# Antibody mutations at a helical site on a DUF402 protein

An arginine projecting from a helix marked the centre of the site on the target, a DUF402 domain-containing protein from Chloroflexota. Both chains of the starting antibody Fv converged on it. All structures and binding outcomes described here came from computation, and none was measured.

Target sequence: MIASGEWNRHPELTDYRAEWLSDLLVERATCAPNAAVRRINHYIVAAPGYIWFRFWLANGQHVIEKYFDNLGRVIGMYARIGMALPHRGRGFTMLNLLLGLWITEDARVTVLHEEEFDEAVKTGIISPVEAEHAEQQIRELTLAIAGRRYPPPIVRNLALMTPDHDVA

Starting design: VH: EVQLVQSGAEVKKPGESLKISCKGSGYDFDFRWFGWVRQMPGEGLEWLGIIYLGDSEKKYSPSFQGQVTISVDKSINTAYLHWSSLKASDTAMYFCARERLFVTPLGTQSYGFDPWGQGTLVTVSS VL: EIQMTQSPSTLSASVGDRVTITCRASQSVLRWLAWYQQKPGKAPKLLIYKASNRQSGVPSRFSASGSGTEFTLTISGLQPDDFATYYCQQDLYLPFAFGQGTKVEIK

In silico complex, binder last:
């Protein structure tokens, strides 16, 4: 499960903010001074002062995260694969299907968590219908990224650096 | 039955332009990937590029970017491969192919390429 | 670009033999892998889609397996009609990519 607002409860995150832009939800948080180092595809994405964005796109059907270091430099993006779940009230919930896409600033794409996905399918934690959805979603995204239709400009163009040489 | 019928063999000189065609029949599949494949004499298959028939979005393989143009006329279900100026190194067999469609409870899915056109031999020599 | 490497490049076999062709992708393509058969002067023919599924009309002596980066095509009990060139192709990432091909020749 992945749910909007969970970063507000995360003990290693501070300065949580969320903003609705029509049907698009944007969440932001900063890694606290006690944040552990975490990696996605060998890139450090969590350390003190690092900044996380999460975008809930297509009415919650697509989740993509954008990661920045403590100086506001882009590290990369992570597209999560899953199924939108019914939600009562305001916000989004996604069934996490484990696969994900790491997307570099130069638009290189890497599929992650294949081994965990395969094991979940083998043991029945992910049903055959859910597995087909995940495989289709990941292919749709890889094709859209190659065609520059994904991520959308609000994600792709998000920047935290100002023109000065020492700004975060 | 779905078929792809390609235009006939061509013999050209370097510097000439050429447009070859691939016409679909049997079904109208506006929302699938359609591509062109080159096979140089005695060599393997290589993608030139693909086009999404729904919105005419294109992606060329890097080694062919800027050397050929792929286009579609949806009104006659025909795809084209166009050279503005042929080179002797363009001598090859050219195939068109369309994504294979499967109907599932989740909707229509696409896996692999079927059918293929019969091929168009292009010979470029001085 | 994803690099697709087939081995062997050429294979000599007799009618009735079991042959195995391998295909390796430079990064995971999950199960988005197809196999094609091509005879001289003819268009390629789809044999296997989604890594392991036989296309309609393909004989049961053709089988395939794999996921991620390593894939195999096996022909059990090679027939005269099976002497051809075989290609793997990934269709997860654009541009799609073929392997170099494996020519199966009569011994």

Antibody residues are labelled heavy or light and numbered sequentially along each chain. The central arginine, target Arg139, formed a salt bridge with heavy Glu99 and lay against light Trp32 and Leu92. Target Glu132 and Glu135 made an acidic flank on one side, and target Leu143 and Ala146 a nonpolar patch on the other. Each mutant was made from the running best, initially the starting design, and compared with it.

## The central arginine and its flanks

With glycine in place of light Leu92, predicted affinity was far lower. The leucine had rested against target Arg139 and Thr142, with a backbone hydrogen bond to the threonine, whereas the mutant could not be placed reliably. Glycine probably sacrificed that packing and loosened the loop.

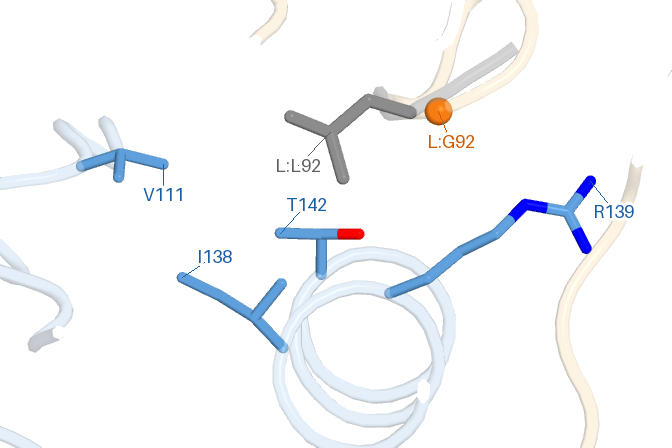
Glycine (orange) in place of light Leu92 (gray), overlaid on the earlier pose, with target Val111, Ile138, Arg139 and Thr142 (blue). Dashes in these pictures mark polar contacts in a single prediction; a bond that most other predictions lack is treated as absent in the text.

Isoleucine in place of light Leu92 was also far inferior by the score, and yielded no dependable pose. Isoleucine matches leucine in size but branches nearer the backbone, which suggested that shape mattered here as well as hydrophobicity.

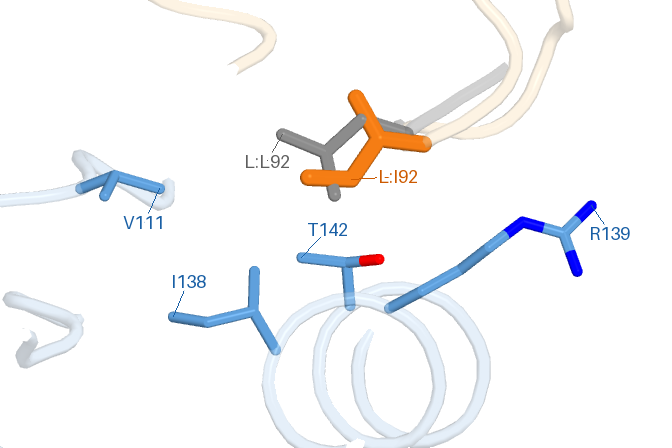
Isoleucine in place of light Leu92, with target Val111, Ile138, Arg139 and Thr142.

Aspartate in place of heavy Leu106, with tyrosine in place of light Phe96, had a strongly negative predicted effect. The leucine had touched target Val129 and Glu132, and the phenylalanine target Leu143. Charge repulsion or a buried hydroxyl could have been responsible, but the mutant's placement was too uncertain to tell.

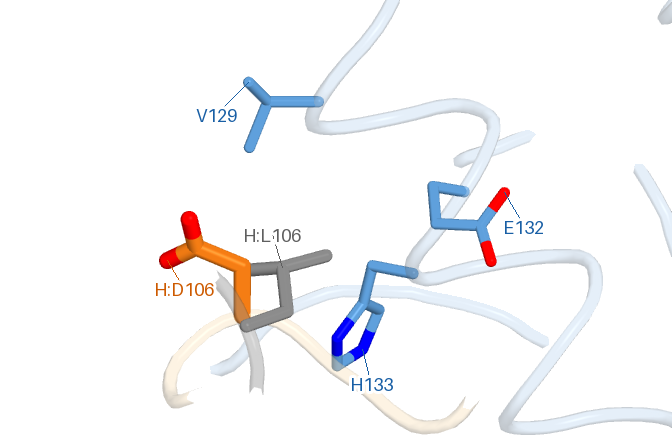
Aspartate in place of heavy Leu106, overlaid on the earlier pose, with target Val129, Glu132 and His133.

Serine in place of light Asp91 was expected to hurt greatly. The aspartate had hydrogen-bonded to target Arg139 through its backbone, which serine could also do, so that contact did not explain why no convincing complex emerged. Negative charge near the arginine may have mattered.

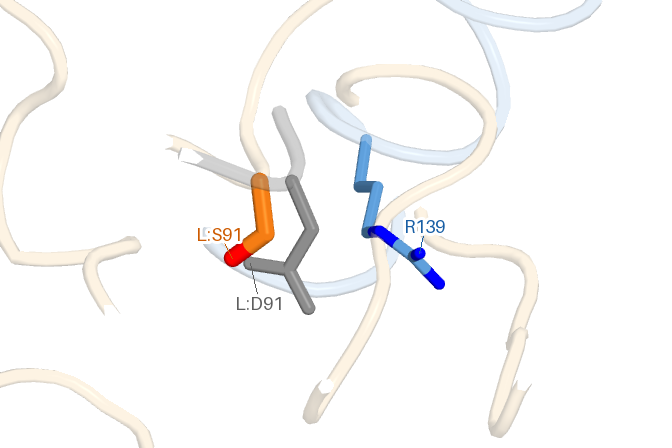
Serine in place of light Asp91, overlaid on the earlier pose, with target Arg139.

A mutant with tyrosine in place of light Trp32 and isoleucine in place of light Leu92 was far less likely to bind, by the model. The tryptophan had covered target Glu135, Gln136 and Arg139, and the new contacts were unresolved. Because the isoleucine alone had caused a large loss, little could be inferred about tyrosine.

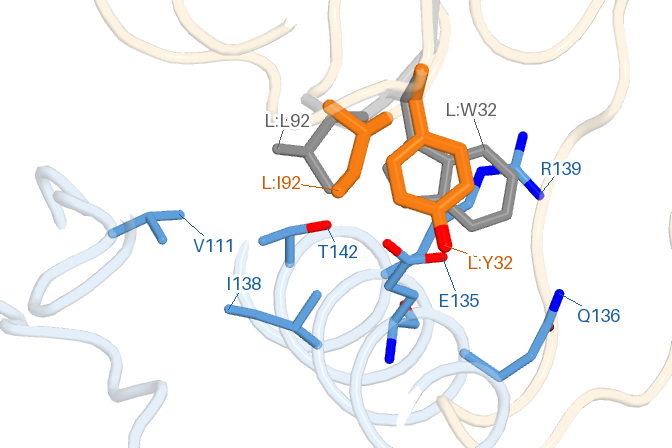
Tyrosine and isoleucine in place of light Trp32 and Leu92, overlaid on the earlier pose, with target Glu135, Gln136, Arg139 and Thr142.

Serine in place of heavy Tyr111 and tryptophan in place of light Asp91 sharply lowered predicted affinity, leaving no trustworthy pose. Losing the tyrosine's hydrogen bonds to target Glu132 and Gln136 may have contributed, as may exchanging a small acid for a bulky ring beside target Arg139.

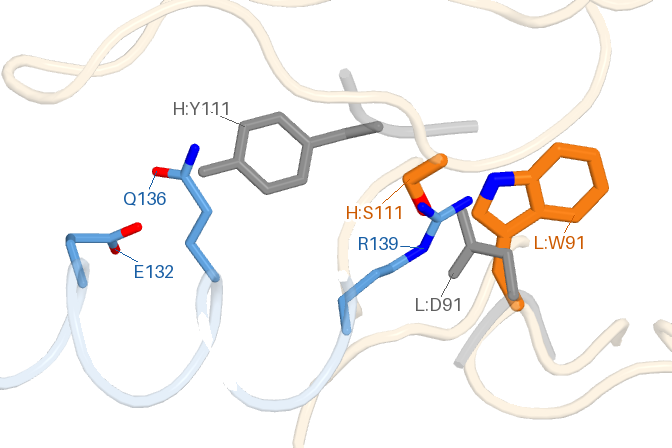
Serine in place of heavy Tyr111 and tryptophan in place of light Asp91, with target Glu132, Gln136 and Arg139.

The predicted effect of leucine in place of heavy Tyr111, with asparagine in place of light Leu94, was strongly negative. No binding mode was well defined. Leucine lacked the tyrosine's hydroxyl, and asparagine put a polar group where light Leu94 had met target Leu143 and Ala146, so either could have been costly.

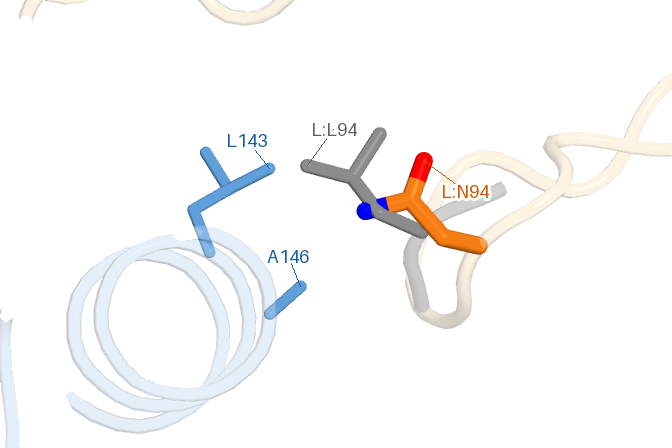
Asparagine in place of light Leu94, with target Leu143 and Ala146.

Phenylalanine in place of heavy Leu106, with histidine in place of light Lys50, was far inferior by the score, and the pose was again uncertain. Histidine, shorter and mostly neutral, probably could not sustain the lysine's salt bridges to target Glu132 and Glu135. Crowding by the phenylalanine was also possible.

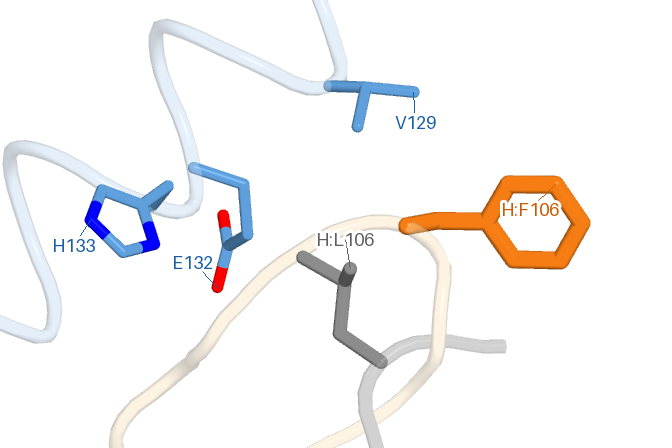
Phenylalanine in place of heavy Leu106, overlaid on the earlier pose, with target Val129, Glu132 and His133.

## The neighbouring strand and the helix ends

Alanine in place of heavy Asp114 and phenylalanine in place of light Tyr93 gave far higher predicted affinity, and both were carried forward. The ring lost its hydrogen bond to the backbone of target Val111 but now rested against that residue, as well as target Val109 and Thr142. A plain ring may have suited these valines better. Heavy position 114 made no consistent target contact in either form, although an indirect contribution could not be excluded.

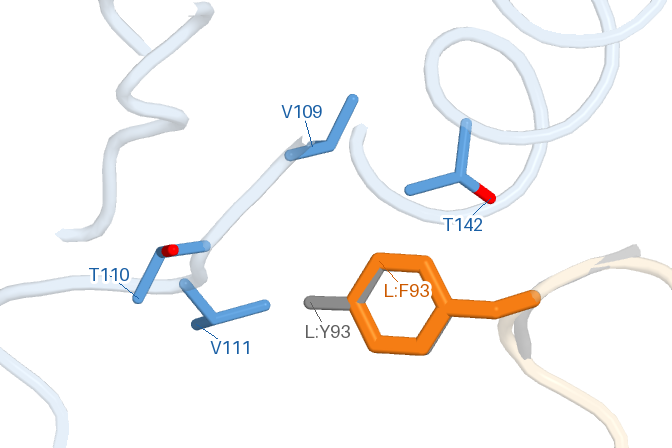
Phenylalanine in place of light Tyr93, with target Val109, Thr110, Val111 and Thr142.

Phenylalanine in place of heavy Glu57 was expected to help, and it joined the running best. The position gave up a salt bridge with target Arg149 and extended its contact from target Gly147 to Ala146. These small residues probably offered an open surface for a ring. Elsewhere, salt bridges formed from light Arg31 to target Glu135 and from light Asp91 to target Arg139.

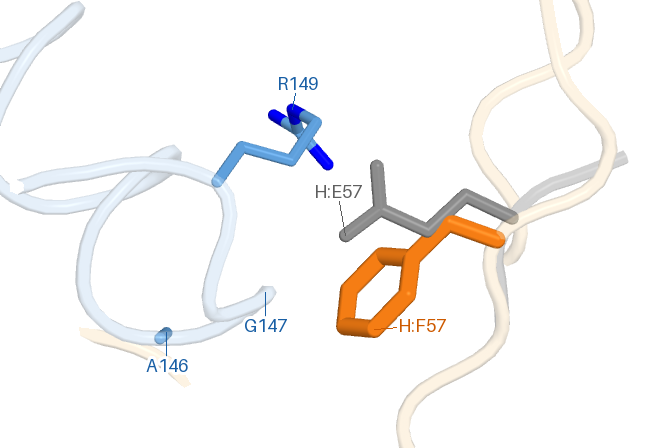
Phenylalanine in place of heavy Glu57, with target Ala146, Gly147 and Arg149.

Lysine in place of heavy Leu106 and glutamine in place of heavy Ser110 left predicted affinity about level and were not kept. The old residues had only grazed target Val129 and Arg139, respectively, so there was probably little to lose. Neither replacement made a lasting contact, and heavy Gln109 lost its packing against target Gln136.

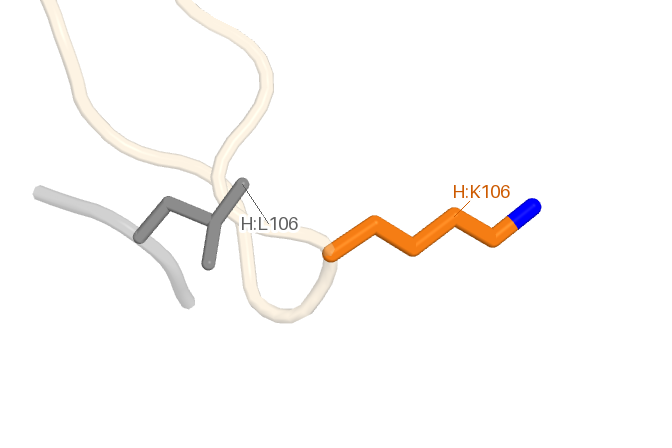
Lysine in place of heavy Leu106, with the old binder overlaid on the new pose.

## Along the helix face

Another mutant combined glutamine in place of heavy Asp55, histidine in place of heavy Phe57, leucine in place of heavy Tyr111 and arginine in place of light Leu92. It was far less likely to bind, by the model, and lacked a credible pose. The mutations removed the acid paired with target Arg149, altered the ring over target Ala146, deleted a hydrogen-bonding hydroxyl and put positive charge near target Arg139. Their effects could not be separated.

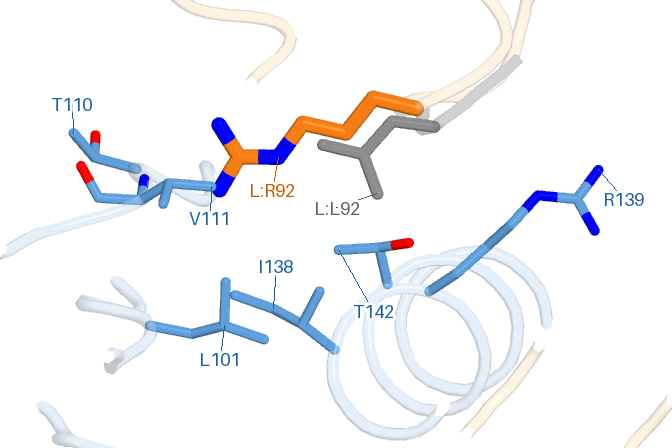
Arginine in place of light Leu92, overlaid on the earlier pose, with target Val111, Ile138, Arg139 and Thr142.

Phenylalanine in place of light Trp32 and glutamate in place of light Asp91 had a positive predicted effect, and both were retained. The smaller ring still lay against target Glu135 and Arg139, but no longer reached target Gln136 or hydrogen-bonded to the Glu135 backbone. Light Glu91 kept the backbone hydrogen bond to target Arg139 without the salt bridge, and heavy Tyr111 lost its bond to target Gln136. These losses did not explain the gain.

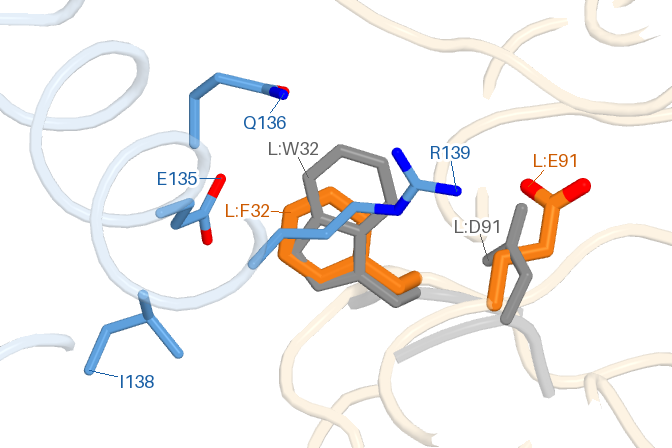
Phenylalanine and glutamate in place of light Trp32 and Asp91, with target Glu135, Gln136, Ile138 and Arg139.

Alanine in place of heavy Leu106, with isoleucine in place of light Val29, was roughly equivalent by the score, so the running best stood. The alanine touched target Glu132 instead of Val129 and His133, while light position 29 had no regular target contact before or after.

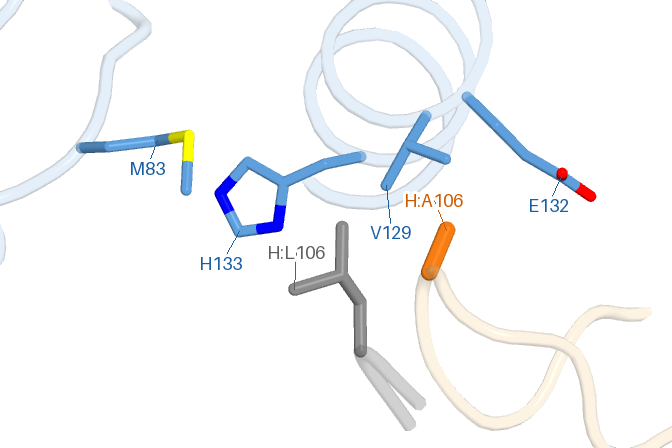
Alanine in place of heavy Leu106, with target Val129, Glu132 and His133.

## The acidic rim and the nonpolar patches

Predicted affinity was higher with lysine in place of heavy Arg100, alanine in place of heavy Leu106, proline in place of heavy Ser110 and phenylalanine in place of light Leu30. All were carried forward. Light Phe30 kept contact with target Leu99 and Glu114 and exchanged target Val111 and Ile138 for Phe117 and Glu135. Heavy Pro110 gained a backbone hydrogen bond to target Arg139, heavy Ala106 met target Glu132 and His133, and heavy position 100 still had no stable contact.

Elsewhere, heavy Tyr52, Thr104 and Gln109 gained contacts, while light Gly68 and Leu92 lost backbone hydrogen bonds. Aromatic packing and a stiffer heavy-chain loop were plausible causes, but neither was isolated.

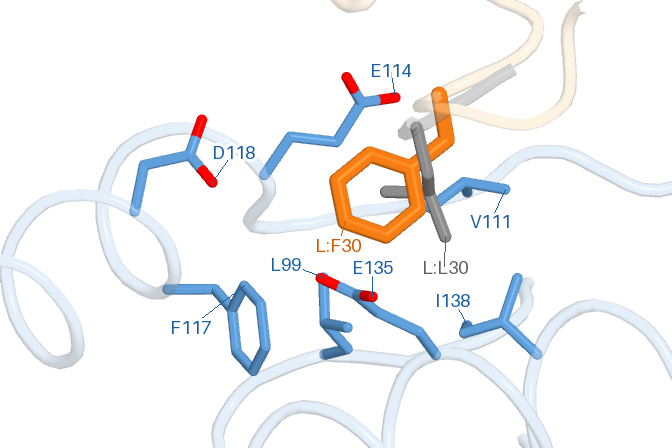
Phenylalanine in place of light Leu30, with target Leu99, Glu114, Phe117 and Glu135.

Tryptophan in place of light Phe30 and valine in place of light Phe96 were expected to hurt greatly and were not kept. Tryptophan reached the same target residues as before, whereas valine lost touch with target Leu143, and several heavy-chain contacts shifted. Uncovering that leucine was a likely cost, although the larger ring may also have fitted poorly.

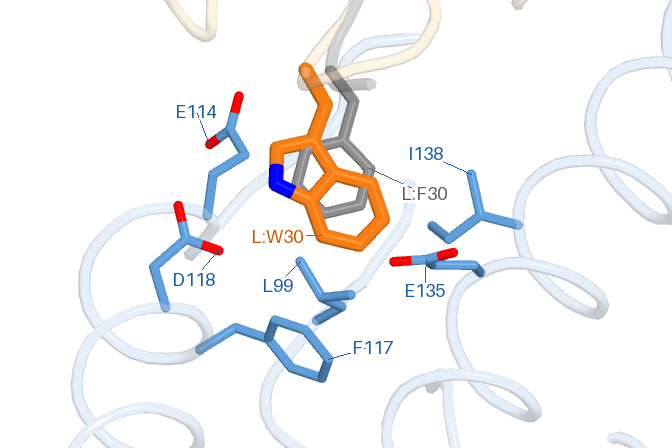
Tryptophan in place of light Phe30, with target Leu99, Glu114, Phe117 and Glu135.

Leucine in place of heavy Trp33, with glutamine in place of light Arg31, was inferior by the score and was set aside. The tryptophan had rested on target Leu143, but leucine only brushed that residue and target Arg139. Glutamine lost the salt bridges to target Asp118 and Glu135. New hydrogen bonds from heavy Thr104 and Pro110 came with other losses in that loop and apparently did not compensate.

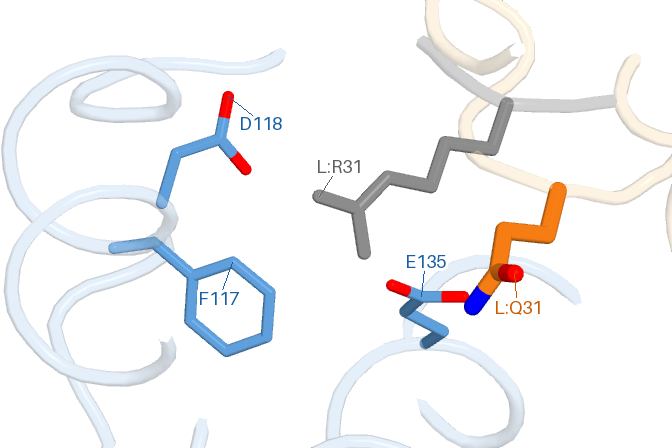
Glutamine in place of light Arg31, with target Phe117, Asp118 and Glu135.

## The whole interface

The overall best design carried heavy Phe57, Lys100, Ala106, Pro110 and Ala114, with light Phe30, Phe32, Glu91 and Phe93. Its predicted affinity was far higher than that of the start, and its interface was modelled with confidence.

Final design: VH: EVQLVQSGAEVKKPGESLKISCKGSGYDFDFRWFGWVRQMPGEGLEWLGIIYLGDSFKKYSPSFQGQVTISVDKSINTAYLHWSSLKASDTAMYFCAREKLFVTPAGTQPYGFAPWGQGTLVTVSS VL: EIQMTQSPSTLSASVGDRVTITCRASQSVFRFLAWYQQKPGKAPKLLIYKASNRQSGVPSRFSASGSGTEFTLTISGLQPDDFATYYCQQELFLPFAFGQGTKVEIK

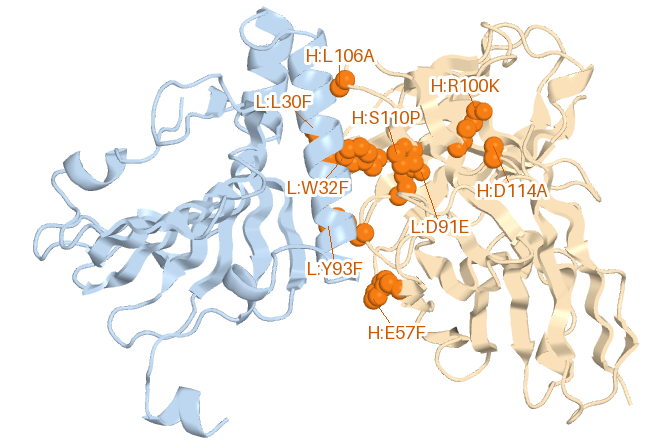
The final complex, with the target pale blue, the binder pale orange and side chains that differ from the start as orange spheres.

The predictions favored a binder that enclosed target Arg139, with leucine at light 92, an acid at light 91, an aromatic ring at light 32 and a salt bridge from heavy Glu99, which was never varied. They also favored phenylalanine at heavy 57, over target Ala146 and Gly147. Phenylalanines at light 93 and 30, facing target Val109 and Phe117 respectively, were supported only within combined mutants. The same caution applied to keeping light Arg31 and Lys50 positive opposite target Asp118, Glu132 and Glu135, and to surrounding target Leu143 with the large hydrophobic side chains of heavy Trp33 and light Leu94 and Phe96. Heavy 106 was more permissive, accepting alanine or lysine in the combinations tried.

The predictions most clearly disfavored glycine or isoleucine at light 92 and serine at light 91. Every mutant that replaced heavy Tyr111, removed a positive charge facing the acidic rim or altered the hydrophobic cover of target Leu143 also had lower predicted affinity, although each carried more than one mutation.